# Editing a minibinder against a Chlorobiaceae DUF4375 protein

The target is a DUF4375 domain-containing protein from Chlorobiaceae, possibly just one domain of it: MEITHILIDDKNPVHRELSIYRTGEISRIRLSDTGYRTYGTLAISAHNHTALFHFDLIESLNALPFISETGQGLDSWDEAFLDHSQLEKMLGILREAERQIDPEKKEKALLGWHDKPLAAAYWREIDPKEFLGFLEELKTFAGKAMEEKYDLEFIL

The starting design is a 66-residue minibinder: RPYRGFGNLEDQIEAFVDRLRRRIRRQPEIKEKVEEFIRELLEDNNIPLFVQAVFIRGGLSFILSQ

Predicted complex (target, then binder):
């Protein structure tokens, strides 16, 4: 079977649903229509979103006690909330992931595939240096949240 | 796992639809526009529309801007 390979080269630096928000006092809020405040936003580019999954960082982070509607945390399209008391553990996970990433090894991440009408697979090129730069931004963002006792909301 | 690795896109369309419906419960005012998009997406397992919405544009913001 011949497979068409499609490289997605979109450089969208800001994706509305690809964001992490600093929020306050959400650990006591039920996942209902109750409002909450946001105190900052970290945008996640399409590239860095793919890299979060490609390097299994989402899987590692999802060991933390995220609060989400389905209970699947980051392994779903749900909004997922993390209490500020868990942010030191999150930072540890981020640092460990950084150690495992070879900054010189560019990779292609599989986005998805289908068989019909013709077999195709969709890829995104991952620049590890770009992702490592994002991880520094994420650690700074999470560190500030930890100092000020803001919870985090992930919209991935 | 339905999200990780993005897998088979036909299966991912179903997962994405389920997630869109959960968003409607939190934000009922978008129901008509989102359900219209869902119908279009499911009509012929519309892979090109899914790819454009999810991988290229802004997901929900793309849907709401139509």
């Amino acid at each position: 079977m011949e497979i068409t390979h499609i490289l997605i080269d979109d450089k969208n630096p800001v994706h509305r649903e690809l964001s992490i928000y600093r929020t306050g006092e959400i650990s006591r809020i039920r996942l209902s229509d109750t409002g909450y405040r946001t105190y900052g936003t970290l945008a996640i580019s399409a590239h860095n979103h793919t890299a979060l999954f490609h390097f299994d960082l989402i899987e590692s982070l999802n060991a933390l006690p995220f609060i989400s509607e389905t209970g699947q945390g980051l392994d779903s399209w749900d909004e997922a909330f993390l209490d500020h008391s868990q942010l030191e553990k999150m930072l540890g996970i981020l640092r460990e992931a950084e150690r495992q990433i070879d900054p010189e090894k560019k990779e292609k991440a599989l986005l998805g595939w289908h068989d019909k009408p013709l077999a195709a697979a969709y890829w995104r090129e991952i620049d590890p240096k770009e992702f490592l730069g994002f991880l520094e931004e994420l650690k700074t963002f999470a560190g500030k949240a930890m100092e000020e006792k803001y919870d985090l909301e992930f919209i991935l | 796992r339905p999200y990780r690795g993005f897998g088979n896109l036909e299966d991912q369309i179903e997962a994405f639809v389920d997630r869109l419906r959960r968003r409607i419960r939190r934000q009922p005012e978008i129901k008509e526009k989102v359900e219209e998009f869902i119908r279009e997406l499911l009509e012929d397992n519309n892979i090109p529309l899914f790819v454009q919405a999810v991988f290229i544009r802004g997901g929900l913001s793309f849907i709401l801007s139509q």

The site includes a stretch of target strand carrying L111, G112 and W113, with Y122 and R124 nearby. It also takes in a loop where W77 sits among the acidic E69, D75, D78 and E79, and an edge around I8, N12 and H15. The binder meets these with its opening loop and its first and third helices.

All structures and binding outcomes here are computed, not measured. Each trial edits the baseline, meaning the best design so far.

## Trial 1

The edits are V to E at position 51 and L to Y at position 60. V51, in helix 3, packs against the target's Y122, while L60, in helix 4, has no lasting contact.

Against the baseline, the variant is at a large disadvantage in predicted binding and is dropped. It has no reliable pose. Placing a charge against an aromatic ring is a plausible cause, though position 60 may contribute.

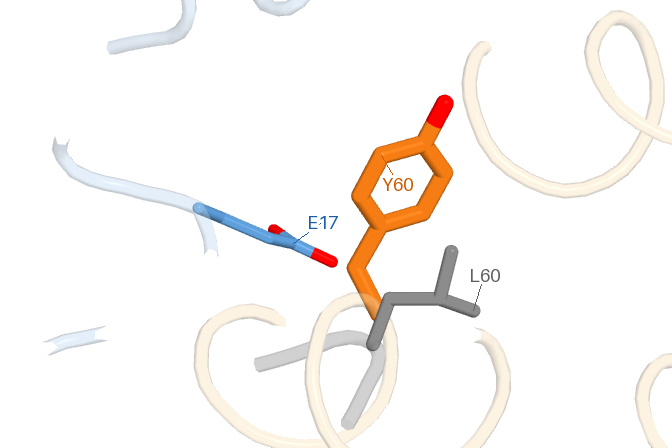
L to Y at position 60 near target E17, laid onto the baseline pose, with the old side chain gray, the new one orange and target residues blue. Only one of the repeated predictions is pictured each time, with dashes for its possible hydrogen bonds; the text goes by what most predictions agree on, which may be fewer bonds.

## Trial 2

The edit is R to H at position 25, in helix 1, where the arginine forms a salt bridge with the target's E69.

Modeling suggests that the binder retains its affinity, and the baseline stays. H25 makes no persistent contact, so this bridge appears dispensable.

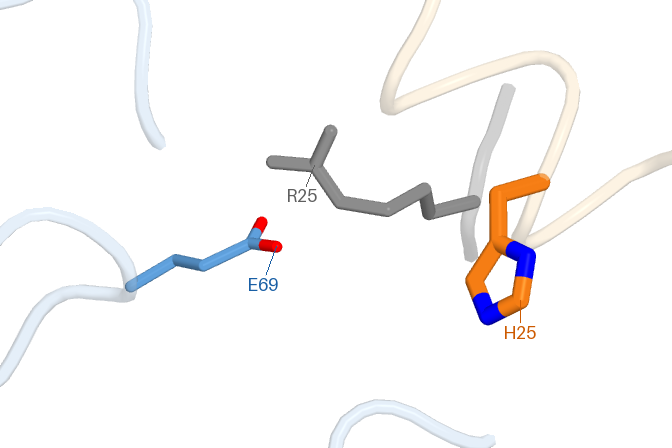
R to H at position 25, with target E69.

## Trial 3

The edits are N to R at position 8 and R to N at position 57, both in loops. N8 rests on the target's W113, and R57 makes a backbone hydrogen bond to the target's H15.

With both in the sequence, predicted affinity is higher, and this becomes the baseline. Both contacts survive, and the binder's F55 gains packing on the target's Y122, although its R19 now lies near the like-charged target R16. The extra packing may help, but neither edit can be credited alone.

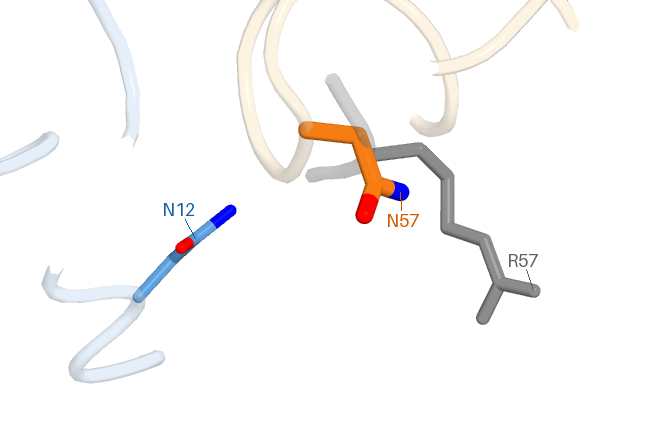
R to N at position 57, with target N12.

## Trial 4

The edits are Y to R at position 3 and F to E at position 55. Y3, in the opening loop, lies against the target's F53 and D75. F55, in helix 3, covers the target's L111 and Y122 and hydrogen-bonds through its backbone to R124.

The binding prediction strongly favors the baseline, which stays. The variant finds no convincing placement. Both edits swap an aromatic ring for a charge, probably a poor match for these greasy surfaces.

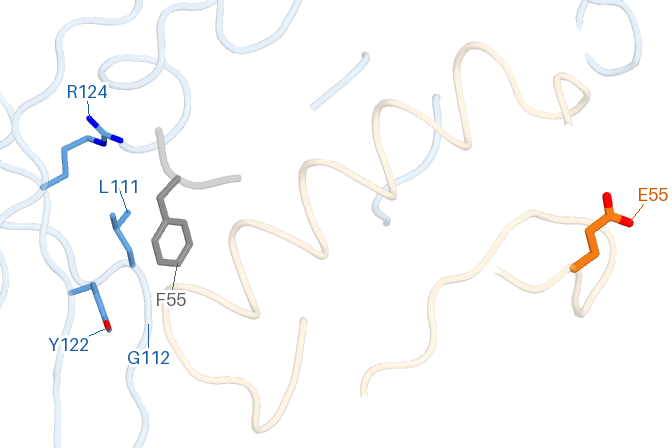
F to E at position 55, laid onto the baseline pose, with target L111, Y122 and R124.

## Trial 5

The edits are V to E at position 51 and I to H at position 56, both in helix 3. V51 touches the target's Y122, while I56 packs on the target's D10 and makes a backbone hydrogen bond to N12.

In the model, the binder loses much of its affinity, so the edits are discarded. Again no dependable pose emerges. E51 is shared with trial 1, making it the likelier culprit.

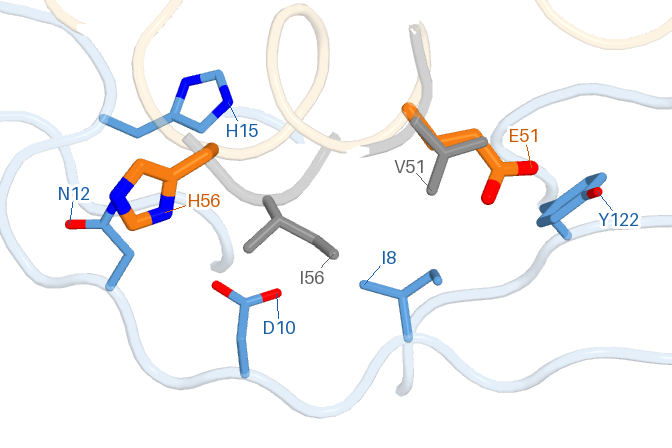
I to H at position 56 and V to E at position 51, laid onto the baseline pose, with target D10, N12 and Y122.

## Trial 6

The edits are F to V at position 16 and V to S at position 54. From helices 1 and 3, both old residues press on the target's W77, and V54 also makes a backbone hydrogen bond to the target's H15.

Once these are in, expected affinity is far lower, and the baseline stands. The pose is uncertain, but shrinking both side chains plausibly strips away the tryptophan's nonpolar cover.

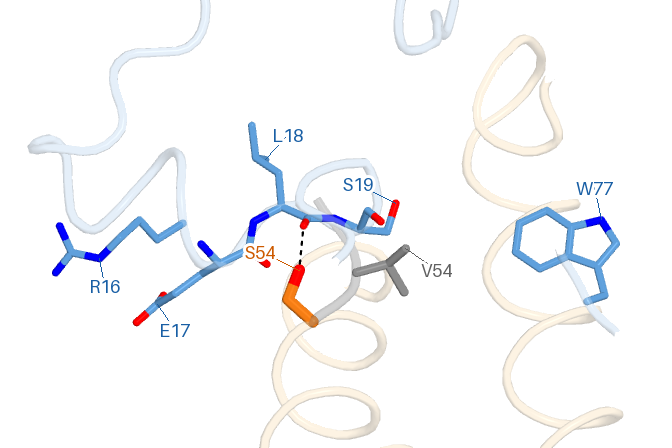
V to S at position 54, with target R16 and W77.

## Trial 7

The edits are E to M at position 10 and V to N at position 54. E10, in helix 1, only grazes the target's W113, H114 and K116, while V54 contacts its W77 and H15.

The baseline wins the predicted comparison by a wide margin and remains. The variant cannot be placed with confidence. Together with trial 6, this suggests that polar side chains suit position 54 poorly, though neither trial isolates it.

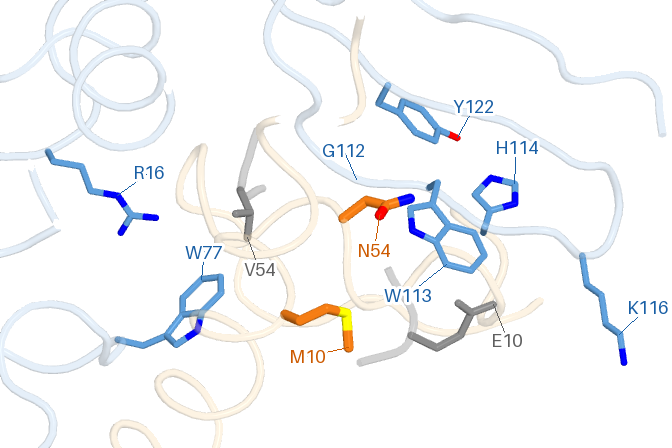
V to N at position 54 and E to M at position 10, laid onto the baseline pose, with target W77, W113 and K116.

## Trial 8

The edits are I to L at position 56 and N to H at position 57. I56 contacts the target's D10 and N12, and N57 holds the backbone hydrogen bond to its H15.

Modeled affinity holds about steady, and the baseline is kept. L56 packs on the target's I8 instead, while H57 merely brushes N12, H15 and R16. This edge seems to accept some rearrangement.

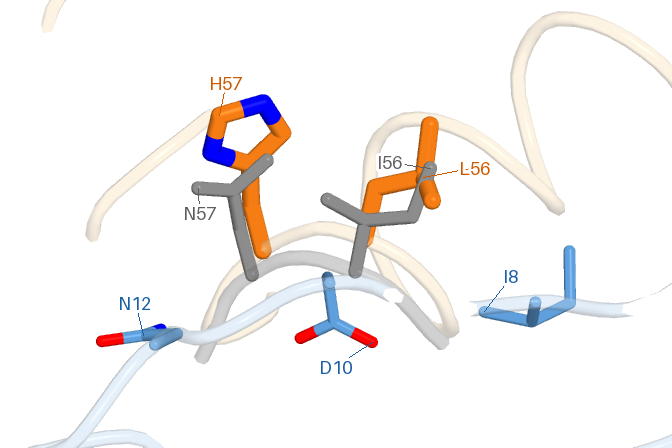
I to L at position 56 and N to H at position 57, with target I8, D10 and N12.

## Trial 9

The edits are R to Q at position 22 and R to K at position 25, both in helix 1. R22 lies on the target's E69 and T70 and forms a salt bridge with D78, while R25 pairs with E69.

With these edits, predicted affinity is essentially unchanged, so neither is carried forward. Both positions lose their contacts, but the binder's R26 picks up the bridge to target D78 and its R19 shifts onto target T70. Neighboring arginines can apparently cover for one another.

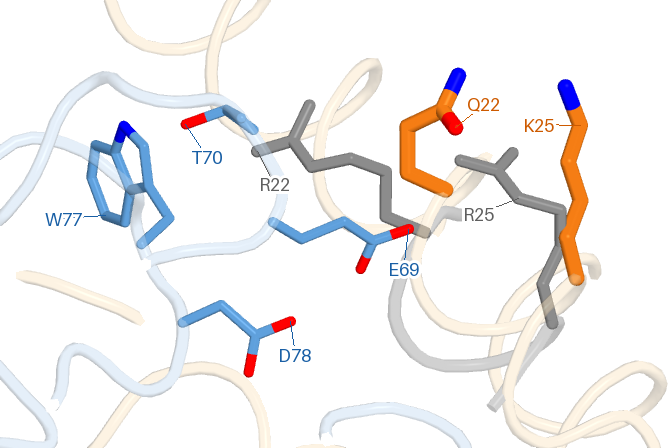
R to Q at position 22 and R to K at position 25, with target E69, T70 and D78.

## Trial 10

The edit is R to Y at position 19, in helix 1. The arginine packs on the target's W77 and hydrogen-bonds to its backbone, but sits close to the positive target R16.

In predicted binding, the advantage goes to the variant, which becomes the baseline. Y19 packs on the target's W77 and D78 and hydrogen-bonds to E79. A neutral ring probably helps by covering the tryptophan without repelling the target's R16. The binder's R4 and F6 also gain contacts, while its R25 loses the bridge to target E69.

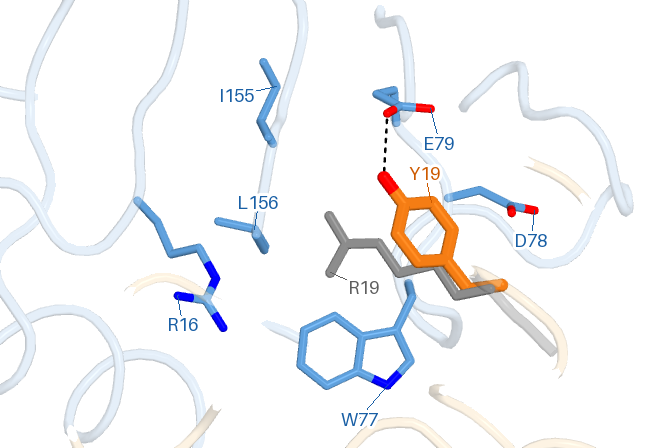
R to Y at position 19, with target R16, W77, D78 and E79.

## Trial 11

The edits are E to R at position 36 and R to D at position 39. Both sit in helix 2, with no regular target contact.

Modeling suggests that affinity is retained, and the baseline stays. The new residues are also clear of the target, which likely explains why reversing their charges matters little.

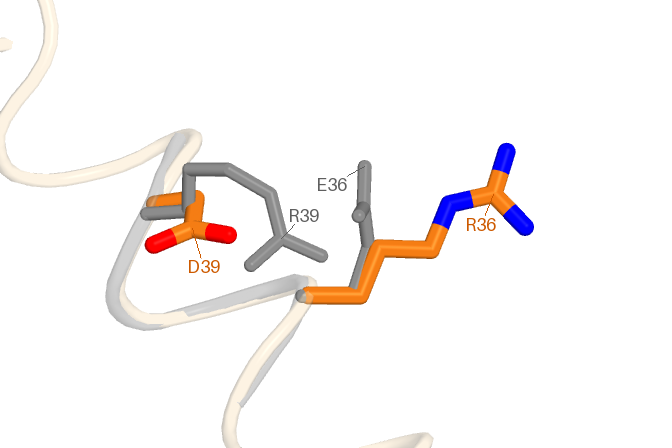
E to R at position 36 and R to D at position 39, with no target residue close enough to draw.

## Trial 12

The edits are R to S at position 8 and P to E at position 48. In this baseline, R8 packs on the target's W113 and forms a salt bridge with D115. P48, in helix 3, has no stable contact.

After these edits, expected affinity is about the same, and the baseline is kept. S8 still touches the target's W113, and E48 stays off the interface. The lost bridge seems to be optional.

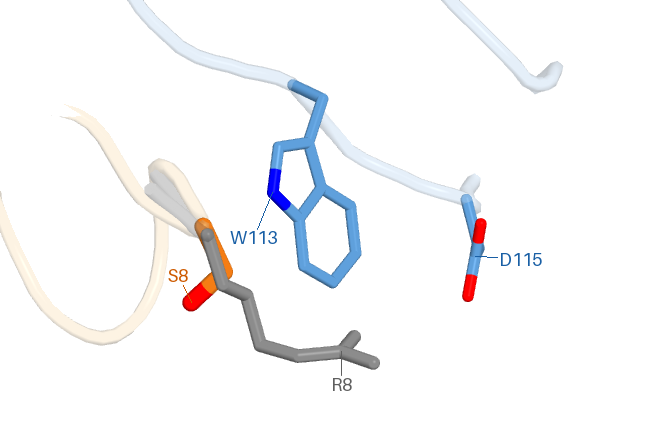
R to S at position 8, with target W113 and D115.

## Trial 13

The edits are R to H at position 8 and R to A at position 22. R8 contacts the target's W113 and D115. R22 lies on its E69 and T70, with salt bridges to E69 and D78.

Predicted binding heavily favors the baseline, and the variant, which has no trustworthy pose, is dropped. Each arginine was replaceable in an earlier trial, so the contacts alone do not explain this. Losing both may matter, or these particular replacements may fit badly.

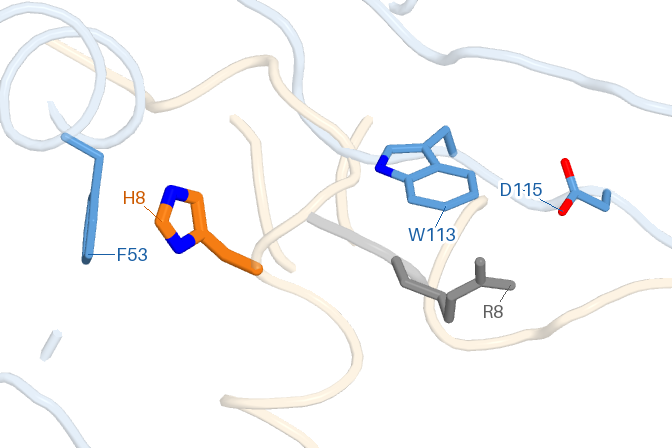
R to H at position 8, laid onto the baseline pose, with target F53, W113 and D115.

## Trial 14

The edits are A to D at position 15 and I to E at position 56. A15, in helix 1, skims the target's W77, and I56 packs on its D10.

The model indicates that the binder gains affinity, making this the new baseline. D15 still only skims the target's W77, and E56 lightly touches its I8 and N12. The binder's F55 adds packing on target I8, which may contribute, but the new side chains' own contacts offer little explanation.

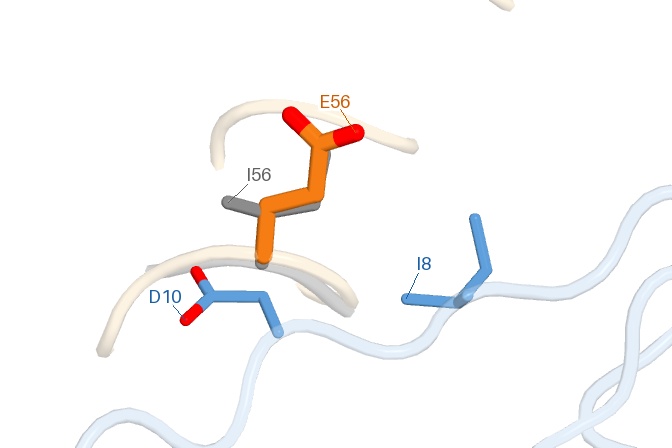
I to E at position 56, with target I8 and D10.

## Trial 15

The edits are Y to R at position 19 and V to I at position 54. Both old residues pack on the target's W77, and Y19 also covers its D78.

With this pair, computed affinity is far lower, so the baseline stands. R19 touches only the target's W77, and I54 makes glancing contact with its R16 and W77. Undoing trial 10 probably costs something, and the larger isoleucine may fit less snugly.

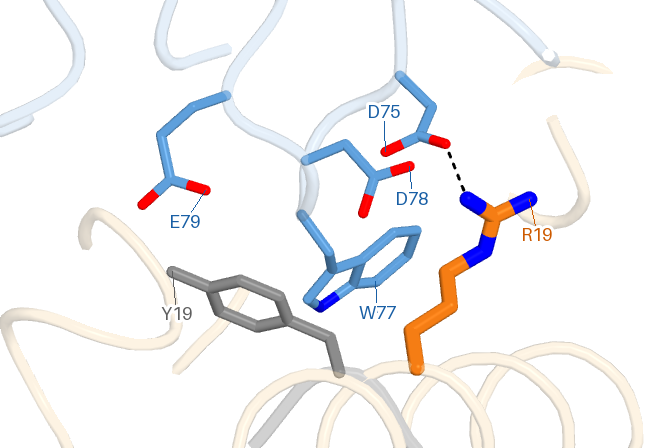
Y to R at position 19, with target W77, D78 and E79.

## Trial 16

The edits are L to R at position 9 and F to L at position 55. L9, in helix 1, nestles against the target's G112, W113, H114 and Y122 and makes a backbone-to-backbone hydrogen bond with W113. F55 spans the target's I8, L111 and Y122, with a backbone hydrogen bond to R124.

The baseline has a large predicted advantage and stays. R9 keeps none of the leucine's contacts, and L55 retains only target L111 and R124. The binder's Q12 also loses its hydrogen bond to the backbone of target L111. Both edits appear to loosen the nonpolar packing around the target's Y122.

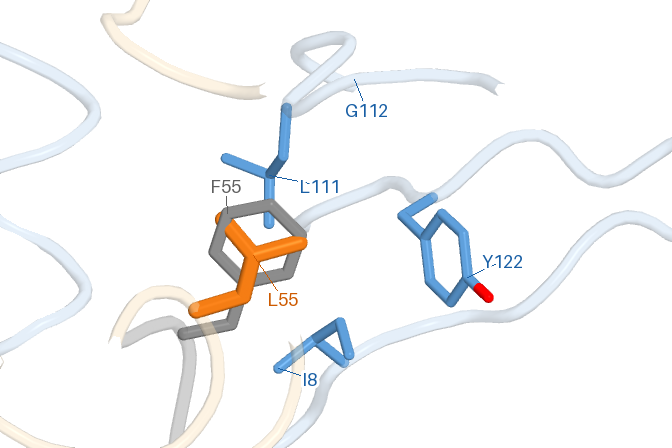
F to L at position 55, with target I8, L111 and Y122.

## Trial 17

The edits are R to E at position 8 and Y to R at position 19. R8 rests on the target's W113, and Y19 on its W77 and D78.

Modeling points to a large loss of affinity, and the edits are discarded. E8 keeps target W113 but sits near the like-charged D115, while R19 moves toward target D75 and S76. The binder's F6 loses its packing on target F53 and L111, and its R22 loses the bridge to target D78. Repulsion and the missing tyrosine may both contribute.

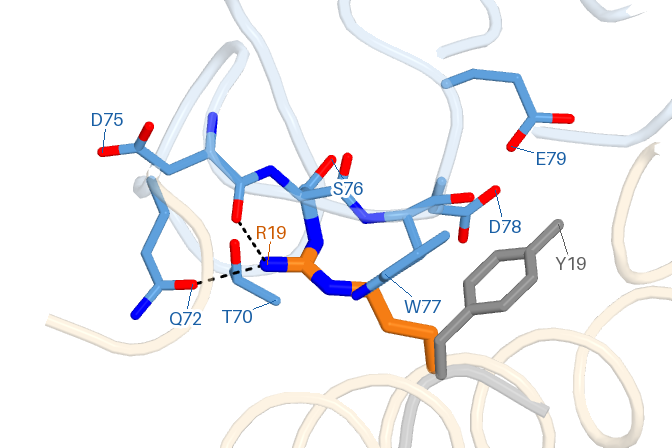
Y to R at position 19, with target D75, S76, W77 and D78.

## Trial 18

The edits are R to L at position 26 and E to R at position 56. R26, in helix 1, forms salt bridges with the target's E69 and E79, while E56 just reaches its I8 and N12.

With both in place, predicted affinity is about level, and the baseline remains. L26 only grazes target E69. R56 packs on target I8 and D10, while the binder's F55 lets go of I8. Gains and losses may cancel, and position 56 does not seem to need a negative charge.

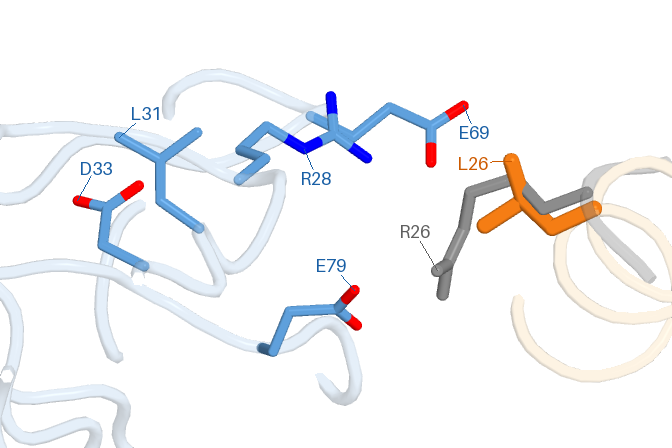
R to L at position 26, with target E69 and E79.

## Trial 19

The edits are P to N at position 2 and N to L at position 57. P2, in the opening loop, has no sustained contact, and N57 makes the backbone hydrogen bond to the target's H15.

The binding prediction favors the baseline, which is kept. N2 stays clear of the target, L57 only brushes target N12, and the binder's F55 loses target I8. The H15 bond also disappeared in trial 8 without a predicted cost, so leucine itself, or a looser loop without proline, may be responsible.

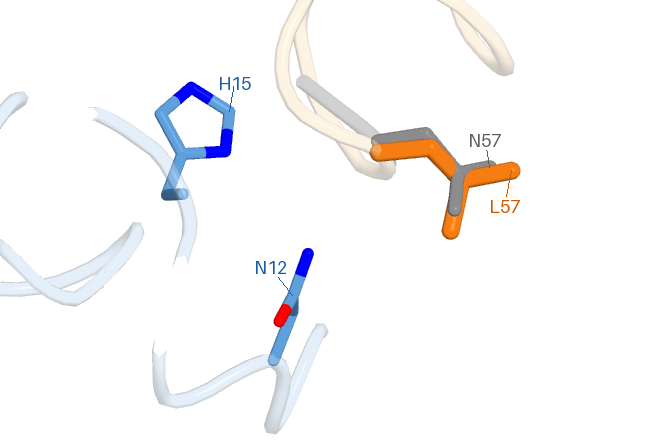
N to L at position 57, with target N12 and H15.

## The final design

The best design is the one from trial 14: RPYRGFGRLEDQIEDFVDYLRRRIRRQPEIKEKVEEFIRELLEDNNIPLFVQAVFENGGLSFILSQ

It carries N to R at position 8, A to D at position 15, R to Y at position 19, I to E at position 56 and R to N at position 57. Its predicted binding is far better than the starting design's, and its interface is modeled with confidence.

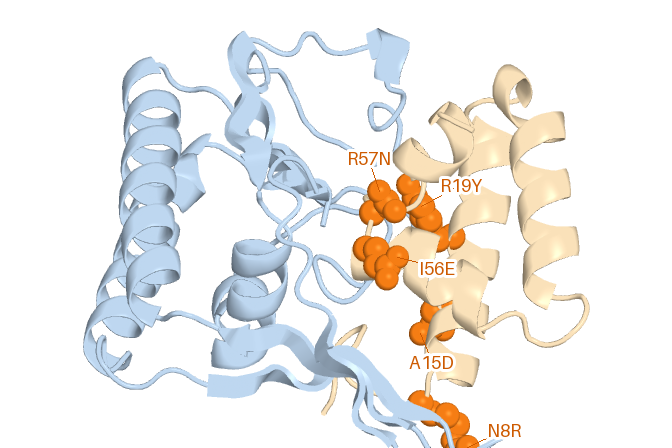
The final complex, with the target pale blue, the binder pale orange and side chains that differ from the start as orange spheres.

## What this target wants

The predictions favor nonpolar cover on two patches, though most of the evidence comes from paired edits. On the target's strands around L111, W113 and Y122, they favor the binder's L9, V51 and F55. Binder Y3 and F6 extend the aromatic packing, and backbone hydrogen bonds from positions 6, 7 and 9 hold the strand. Around the target's W77, they favor binder F16, a compact V54 and Y19, the only gain traced to a single edit.

The rim is more forgiving. Binder arginines at 22, 25 and 26 complement the acidic loop, but no single bridge looks essential. Position 8 accepts arginine or serine, 56 accepts either charge or a nonpolar side chain, and 57 does well with asparagine or histidine.

The predictions argue against charges at binder positions 9, 51 and 55, polar or larger side chains at 54, and arginine at 19. They also suggest caution with an acid at position 8, beside the target's D115, and with removing the arginines at 8 and 22 together.